Engineer: A glutamate sits on a loop of our target, a polyketide cyclase, beside a patch of hydrophobic side chains. The binder is a nanobody.

Target sequence: MATCTTTSKINCDIKRVWQVVTSFKECVWRSDLKETKILDETHFVEISKNSRQTNFKITLCKPYERLELEIENESIKGSWIGNFKEENSQTILNFTENIKPKNIFLAPILYFYLKKQQNLYISDLKRALNC

Starting nanobody: QVQLQESGGGLVQAGGSLRLSCAASGRTSSLAAMGWFRQAPGKEREFVATVSLNSGRTVYADFVKGRFTLSRDNAKNMVYLQMNSLKPEDTAVYYCGAGNILPFSTDEEYYYYWGQGTQVTVSS

Modelled complex:
Amino acid sequence: MATCTTTSKINCDIKRVWQVVTSFKECVWRSDLKETKILDETHFVEISKNSRQTNFKITLCKPYERLELEIENESIKGSWIGNFKEENSQTILNFTENIKPKNIFLAPILYFYLKKQQNLYISDLKRALNC
Amino acid sequence: QVQLQESGGGLVQAGGSLRLSCAASGRTSSLAAMGWFRQAPGKEREFVATVSLNSGRTVYADFVKGRFTLSRDNAKNMVYLQMNSLKPEDTAVYYCGAGNILPFSTDEEYYYYWGQGTQVTVSS
């Protein structure tokens, strides 16, 4: 089990940030994604530029406060938790991933991979918001 | 960005009918739900009817079931609210709302985009 947490401050109001994060159909702002597919009201799939499919299930949604997802693909299984708070017209993000590798040989590199993906996500989000 | 434009409001006698329209423009492919809310003077905005754009499931508030019918035109990004057997208590400003959050809900917090509202007045 690898746990990876990042906290970031976005110079943008919480409704704007929330809307970008929860627009799962819109993946152009994500530099690592080719496509997203909506399966139903709580399930969607991200397809990376190298064609890896990752399945997501929304397990909690409290608008402008908290979002919880289950994550699974061929290599990993786990969860993503996003907490959102507005302070002084800025948004404080706290994102946590708890990921278990499906193959023991992935364990040594898993934390580095997750940290890289979190950093990329935050960078892409800031660019999309352009606040 | 998504813009919503309501139309079809007006003055009608009790027992009459009106059809409200809401046109969505902009990046509408991301929308997960569209619906109608209303606000009477001195009251909080309340849910009327909504449809999931992913599943087609519709939900109506208890007070309007049987009198109002929600429909949509997928090709035109339009939703319609057919309001029949109107009563004076239906008098309100009717707002079209749209949201991109996948969990389908009747709570207005799930609706990020809003129109300007259209007045419906039902006289006795």
């Amino acid at each position: 089990m690898a746990t990876c947490t990042t906290t970031s401050k976005i110079n943008c109001d919480i409704k704007r940030v929330w809307q970008v994060v929860t627009s799962f159909k819109e993946c152009v702002w994500r530099s690592d994604l080719k496509e997203t597919k909506i399966l139903d009201e709580t399930h969607f799939v991200e397809i990376s530029k190298n064609s890896r499919q990752t399945n997501f299930k929304i397990t909690l949604c409290k608008p402008y406060e908290r979002l919880e997802l289950e994550i699974e693909n061929e290599s990993i299984k786990g969860s993503w938790i996003g907490n959102f708070k507005e302070e002084n017209s800025q948004t404080i993000l706290n994102f946590t991933e708890n990921i278990k590798p499906k193959n023991i040989f992935l364990a040594p590199i898993l934390y580095f991979y997750l940290k890289k993906q979190q950093n990329l996500y935050i960078s892409d989000l800031k660019r999309a918001l352009n606040c | 960005q998504v813009q919503l434009q309501e139309s079809g409001g007006g003055l009608v006698q009790a027992g009459g009918s009106l059809r409200l329209s809401c046109a969505a423009s902009g990046r509408t492919s991301s929308l997960a739900a569209m619906g109608w809310f209303r606000q009477a003077p001195g009251k909080e905005r309340e849910f009327v009817a909504t449809v999931s754009l992913n599943s087609g499931r519709t939900v109506y508030a208890d007070f309007v079931k049987g009198r109002f019918t929600l429909s949509r035109d997928n090709a035109k990004n339009m939703v319609y609210l057919q309001m029949n057997s109107l009563k004076p208590e239906d008098t309100a400003v009717y707002y079209c709302g749209a949201g991109n959050i996948l969990p389908f809900s009747t709570d207005e917090e799930y609706y990020y985009y809003w129109g300007q509202g259209t007045q419906v007045t039902v006289s006795s």

Analyst: That glutamate is E41, numbering each chain sequentially rather than by an antibody scheme. The binder's CDR2 hydrogen-bonds to it, CDR1 meets target K25 and E26, and CDR3 covers the hydrophobic patch. All structures and outcomes here are computed, with no experiment behind them.

Engineer: Should I expect N100S, L102E and P103A together to boost binding?

Analyst: No, expect a steep decline. In the starting CDR3, N100 hydrogen-bonds to target Q19 and S23, L102 nestles against target F24, I38, F44 and I58, and P103 rests on target I58 and C61. The variant cannot be placed reliably. A charge in that greasy patch is a plausible cause, though the replacements aren't separated.

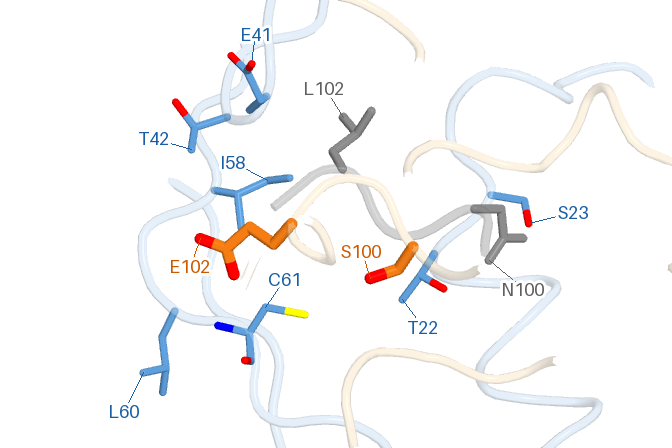
L102E and N100S near target S23, E41, I58 and C61, with old side chains gray, new ones orange and target residues blue. Each close-up shows one of several predicted models, with close polar atoms joined by dashes; the text follows the consensus of the predictions, so the two can differ.

Engineer: Tell me whether L102A alone affects binding.

Analyst: It seems to: predicted binding weakens sharply, and the binder's position becomes uncertain. Alanine is nonpolar but probably too short to reach the target's hydrophobic cluster as leucine does.

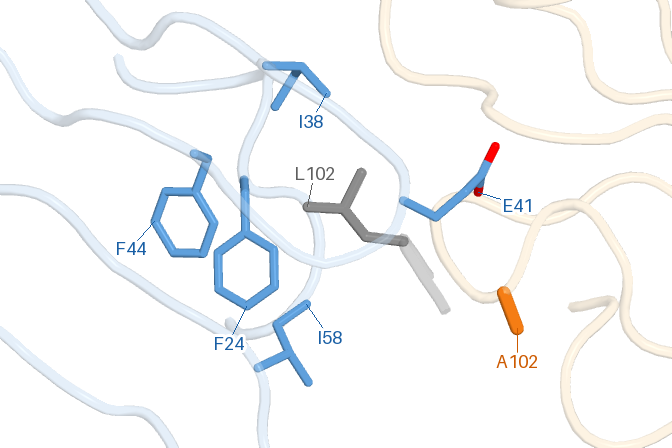
L102A, overlaid on the earlier design's pose, with target F24, I38, E41, F44 and I58.

Engineer: How does R27E alter the interaction?

Analyst: The modelled interaction is diminished. R27 in CDR1 only grazes target E26, and the variant has no dependable placement. Putting a negative charge near that glutamate may cause repulsion.

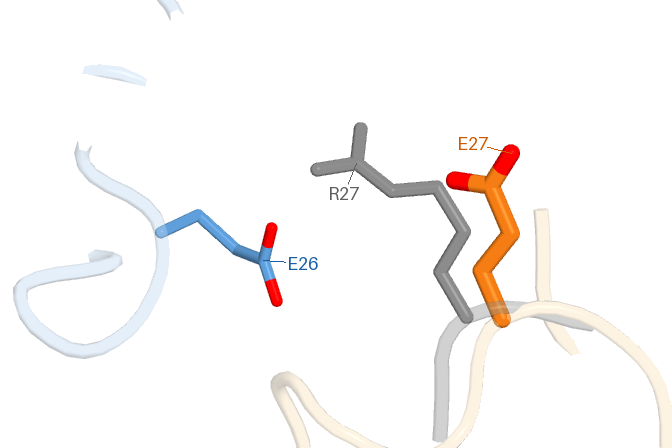
R27E beside target E26.

Engineer: Does the F104L variant represent an improvement?

Analyst: Yes, a large predicted improvement, and it becomes the working design. F104 in CDR3 presses against target E41, whereas leucine hardly reaches it. Binder R57 gains a salt bridge to E41 while binder S52 loses its hydrogen bond there, and binder Y110 settles against target C61. Removing the ring may give the carboxylate room for a charged partner.

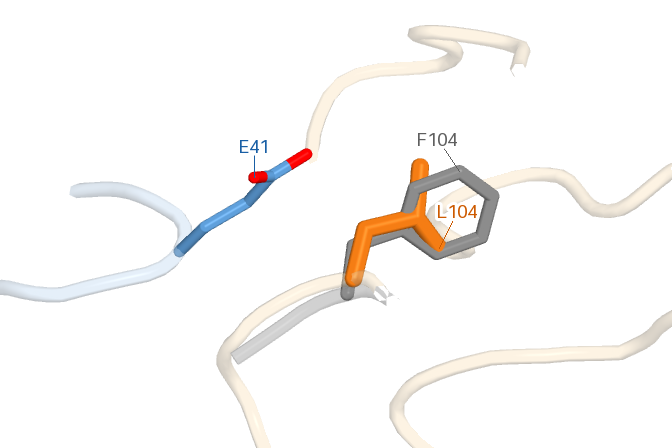
F104L beside target E41.

Engineer: Should I expect S55T to strengthen binding?

Analyst: Yes, a boost is predicted, and the replacement is kept. In the working design, S55 in CDR2 only brushes target E41. Threonine hydrogen-bonds to it and lies against target D40. Its extra methyl group may add contact while steadying the hydroxyl.

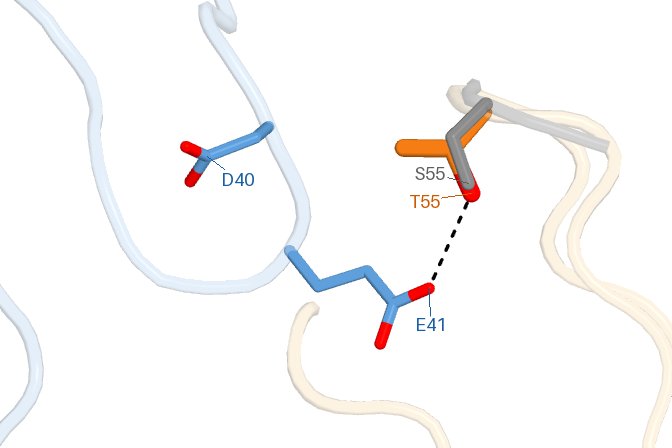
S55T with target D40 and E41.

Engineer: Tell me whether L104M affects binding.

Analyst: It seems to: computed binding weakens, so leucine stays. Methionine restores the close contact with target E41 that leucine largely avoids. Since phenylalanine also leans on E41 and also fares worse, I infer that nonpolar bulk from this position crowds the glutamate.

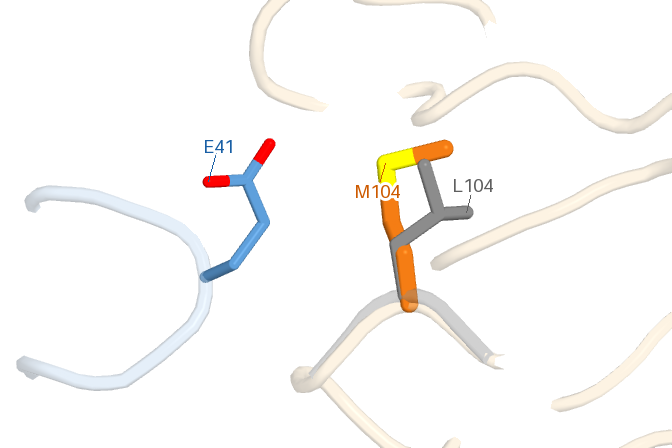
L104M beside target E41.

Engineer: How do R57K, I101G and L102N together alter the interaction?

Analyst: It is greatly diminished in the prediction. The replaced residues supply the salt bridge to target E41, contact with target W18 and the fit into the hydrophobic cluster, respectively. No trustworthy arrangement emerges for the variant. Lysine has less reach, glycine has no side chain and asparagine is polar, so any of them could contribute.

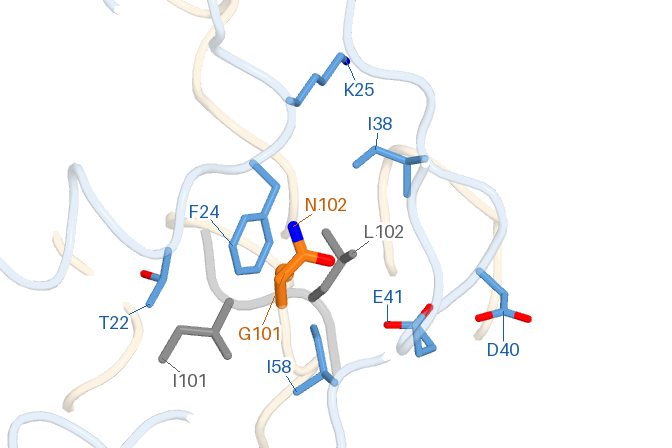
L102N and I101G near target T22, F24, I38, E41 and I58.

Engineer: Is the Y110A variant an improvement?

Analyst: No, a predicted regression. Y110 in CDR3 hydrogen-bonds to the backbone of target C61 and lies across C61 and P63, while alanine just skims P63. Binder E109 also loses its contact with P63. Binder N100 gains a hydrogen bond to the backbone of target Q19, apparently too little to compensate.

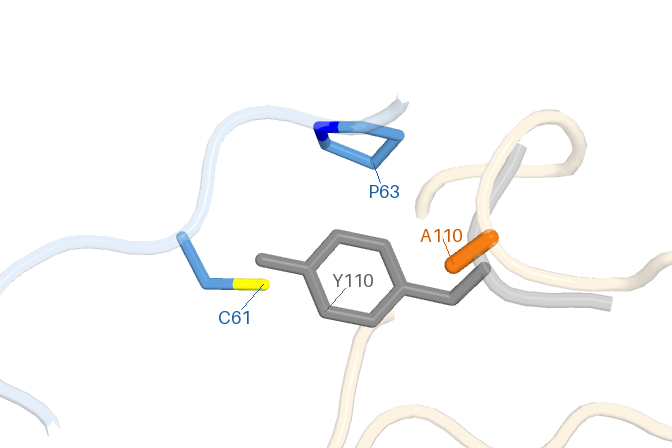
Y110A with target C61 and P63.

Engineer: Should I expect a boost from N54R, L102S and E109R?

Analyst: No, expect a large decline. In the working design, N54 hydrogen-bonds to target K25 and touches target I38, L102 occupies the hydrophobic cluster, and E109 meets target P63. The variant's contacts are too uncertain to read. Arginine could repel K25, and serine is small and polar for that cluster, but the blame can't be assigned.

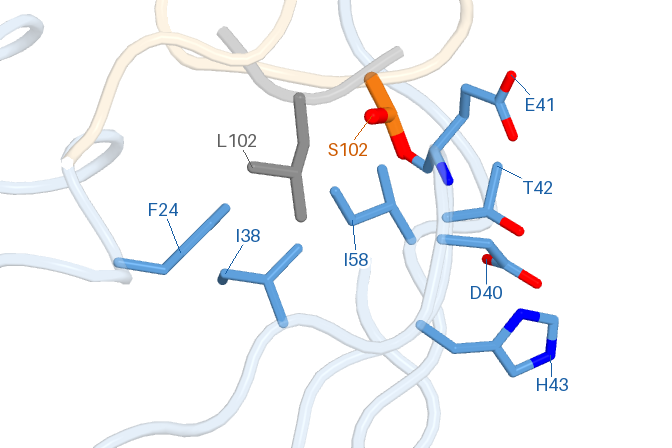
L102S near target F24, I38, E41 and I58.

Engineer: Tell me whether combining L31S, L102I and Y110W affects binding.

Analyst: It seems to: modelled binding weakens greatly. L31 in CDR1 hydrogen-bonds through its backbone to target K25, while the other two hold CDR3 against the cluster and target C61 and P63. The variant finds no convincing placement. Isoleucine's different branching or tryptophan's bulk may fit poorly, but the serine could equally be responsible.

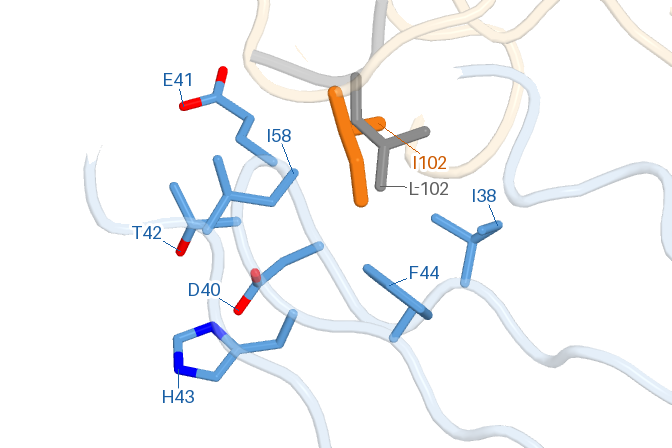
L102I near target I38, E41, F44 and I58.

Engineer: How does L31F alter the interaction?

Analyst: The predicted interaction is much diminished. The backbone hydrogen bond to target K25 disappears, leaving only a glancing contact. Phenylalanine has the same backbone atoms, so its larger ring may act indirectly by shifting CDR1.

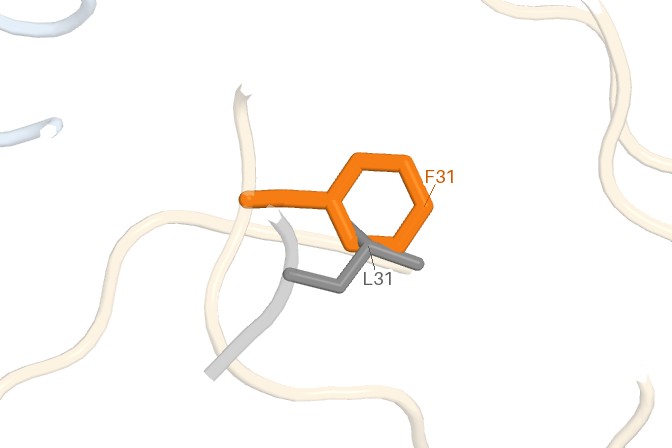
L31F, with no target residue close enough to be drawn.

Engineer: Does the Y112H variant represent an improvement?

Analyst: No, a large computed regression. Y112 in CDR3 lies against target K15 and Q19, and with histidine the complex is poorly defined. A smaller, more polar ring may be a worse match for the carbon stretches of those side chains.

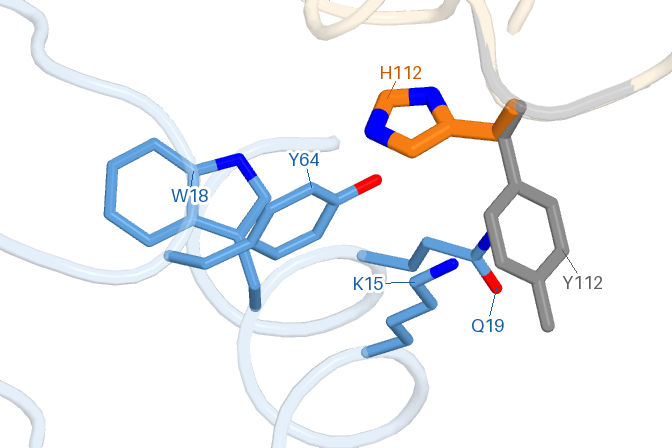
Y112H with target K15, W18, Q19 and Y64.

Engineer: Should I expect R57Y to boost binding?

Analyst: No, expect a sharp decline. R57 in CDR2 forms the salt bridge to target E41, and the variant has no reliable binding geometry. Neutral tyrosine cannot make that charge pair, which probably explains the loss.

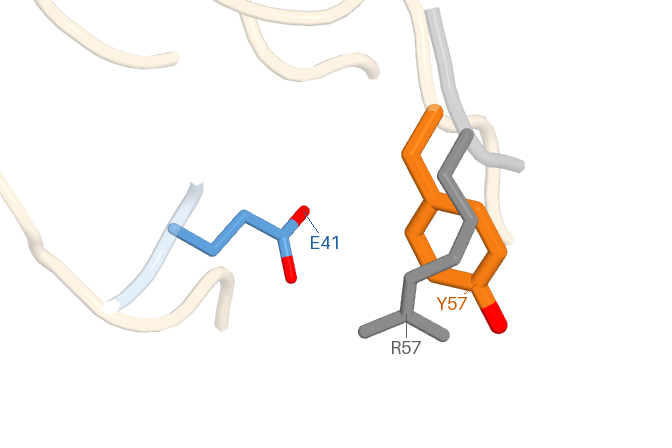
R57Y beside target E41.

Engineer: Tell me whether S52R affects binding.

Analyst: It seems to: predicted binding is far weaker. S52 in CDR2 sits snugly against target E41, and where the variant would sit is unclear. Arginine's charge suits a glutamate, but there is probably no room for it here, especially with binder R57 already engaged.

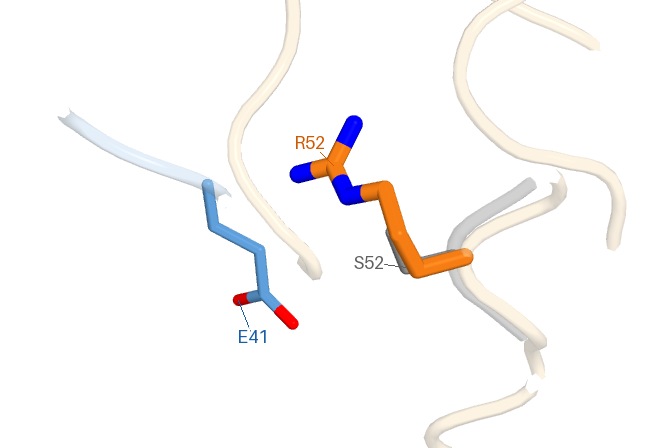
S52R, overlaid on the earlier design's pose, beside target E41.

Engineer: How do N54D, P103L and Y112F together alter the interaction?

Analyst: The modelled interaction is enhanced, and all three join the working design. D54 turns the hydrogen bond with target K25 into a salt bridge and still touches target I38. Where proline meets target I58, L103 also reaches target T42 and C61 and makes a backbone-to-backbone hydrogen bond with E41, plausibly through the amide hydrogen that proline lacks. F112 keeps target Q19 but loses K15. Elsewhere, binder L102 gains contact with K25, and binder S29 loses its hydrogen bond to target E26. No single replacement can take the credit.

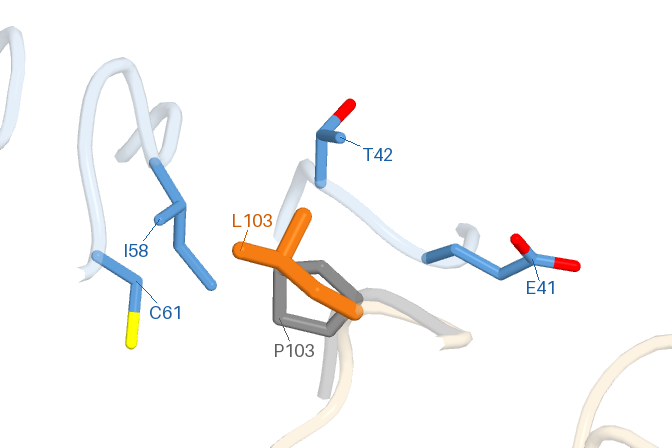
P103L with target E41, T42, I58 and C61.

Engineer: Is the variant with A32T, T55I and I101V an improvement?

Analyst: No, a large predicted regression. T32 in CDR1 meets target K25 more closely than alanine does. However, I55 keeps only target D40, losing the hydrogen bond and contact with E41, and V101 scarcely reaches target W18, T22 and C61, which isoleucine covers. Binder S52, D54 and L102 also slip away from target E41, I38 and F24, respectively. New contacts with target K25 and Q19 apparently don't make up for this, and the individual effects remain unresolved.

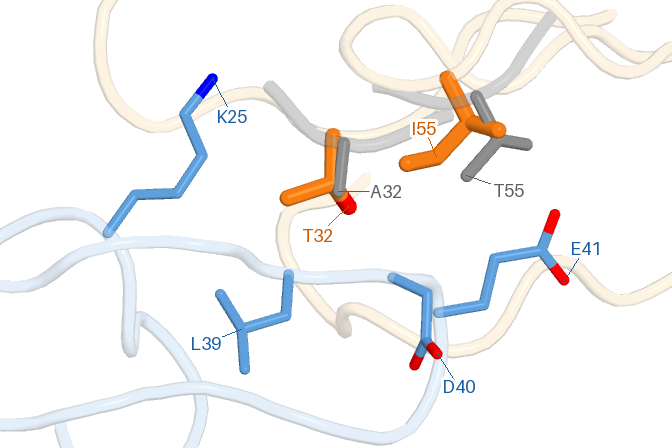
T55I and A32T with target K25, L39, D40 and E41.

Engineer: Which design comes out best overall?

Analyst: The one carrying N54D, S55T, P103L, F104L and Y112F. It is predicted to bind far better than the start, with a confidently modelled interface.

Final sequence: QVQLQESGGGLVQAGGSLRLSCAASGRTSSLAAMGWFRQAPGKEREFVATVSLDTGRTVYADFVKGRFTLSRDNAKNMVYLQMNSLKPEDTAVYYCGAGNILLLSTDEEYYFYWGQGTQVTVSS

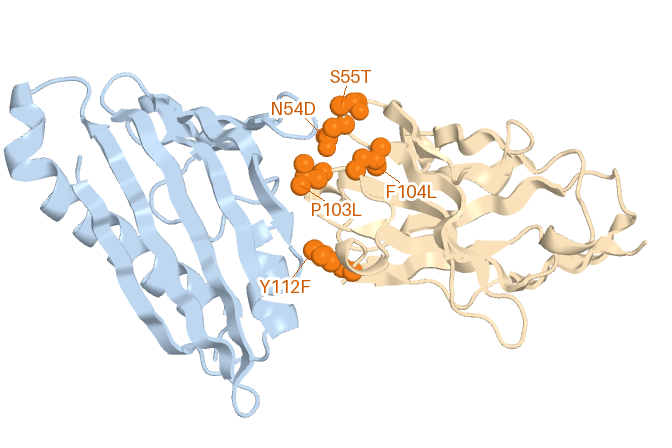
The final complex, with the target pale blue, the binder pale orange and side chains that differ from the start as orange spheres.

Engineer: So what does this target want from a binder?

Analyst: The predictions favor a hydrophobic CDR3 flanked by well-fitted polar contacts. Binder L102 sits among target F24, I38, F44 and I58, and every variant replacing it fares far worse, although only alanine is tried alone. Beside it, the best design has I101 against target W18 and L103 against target I58 and C61, both supported only by combined replacements. The predictions also favor tyrosine at binder 110, against target C61 and P63, and a six-membered aromatic ring at 112, against target Q19.

Around target E41, they favor arginine at binder 57 for charge, threonine at 55 for a hydrogen bond, a small residue at 52 and leucine at 104 to leave room. Target K25 pairs with binder D54 and the backbone of L31.

They argue against shrinking binder 102 or 110, adding bulk at 31 or 52, or removing the charge at 57. They also disfavor phenylalanine or methionine at 104, histidine at 112, and an acid at 27, where the final design's arginine forms a salt bridge with target E26.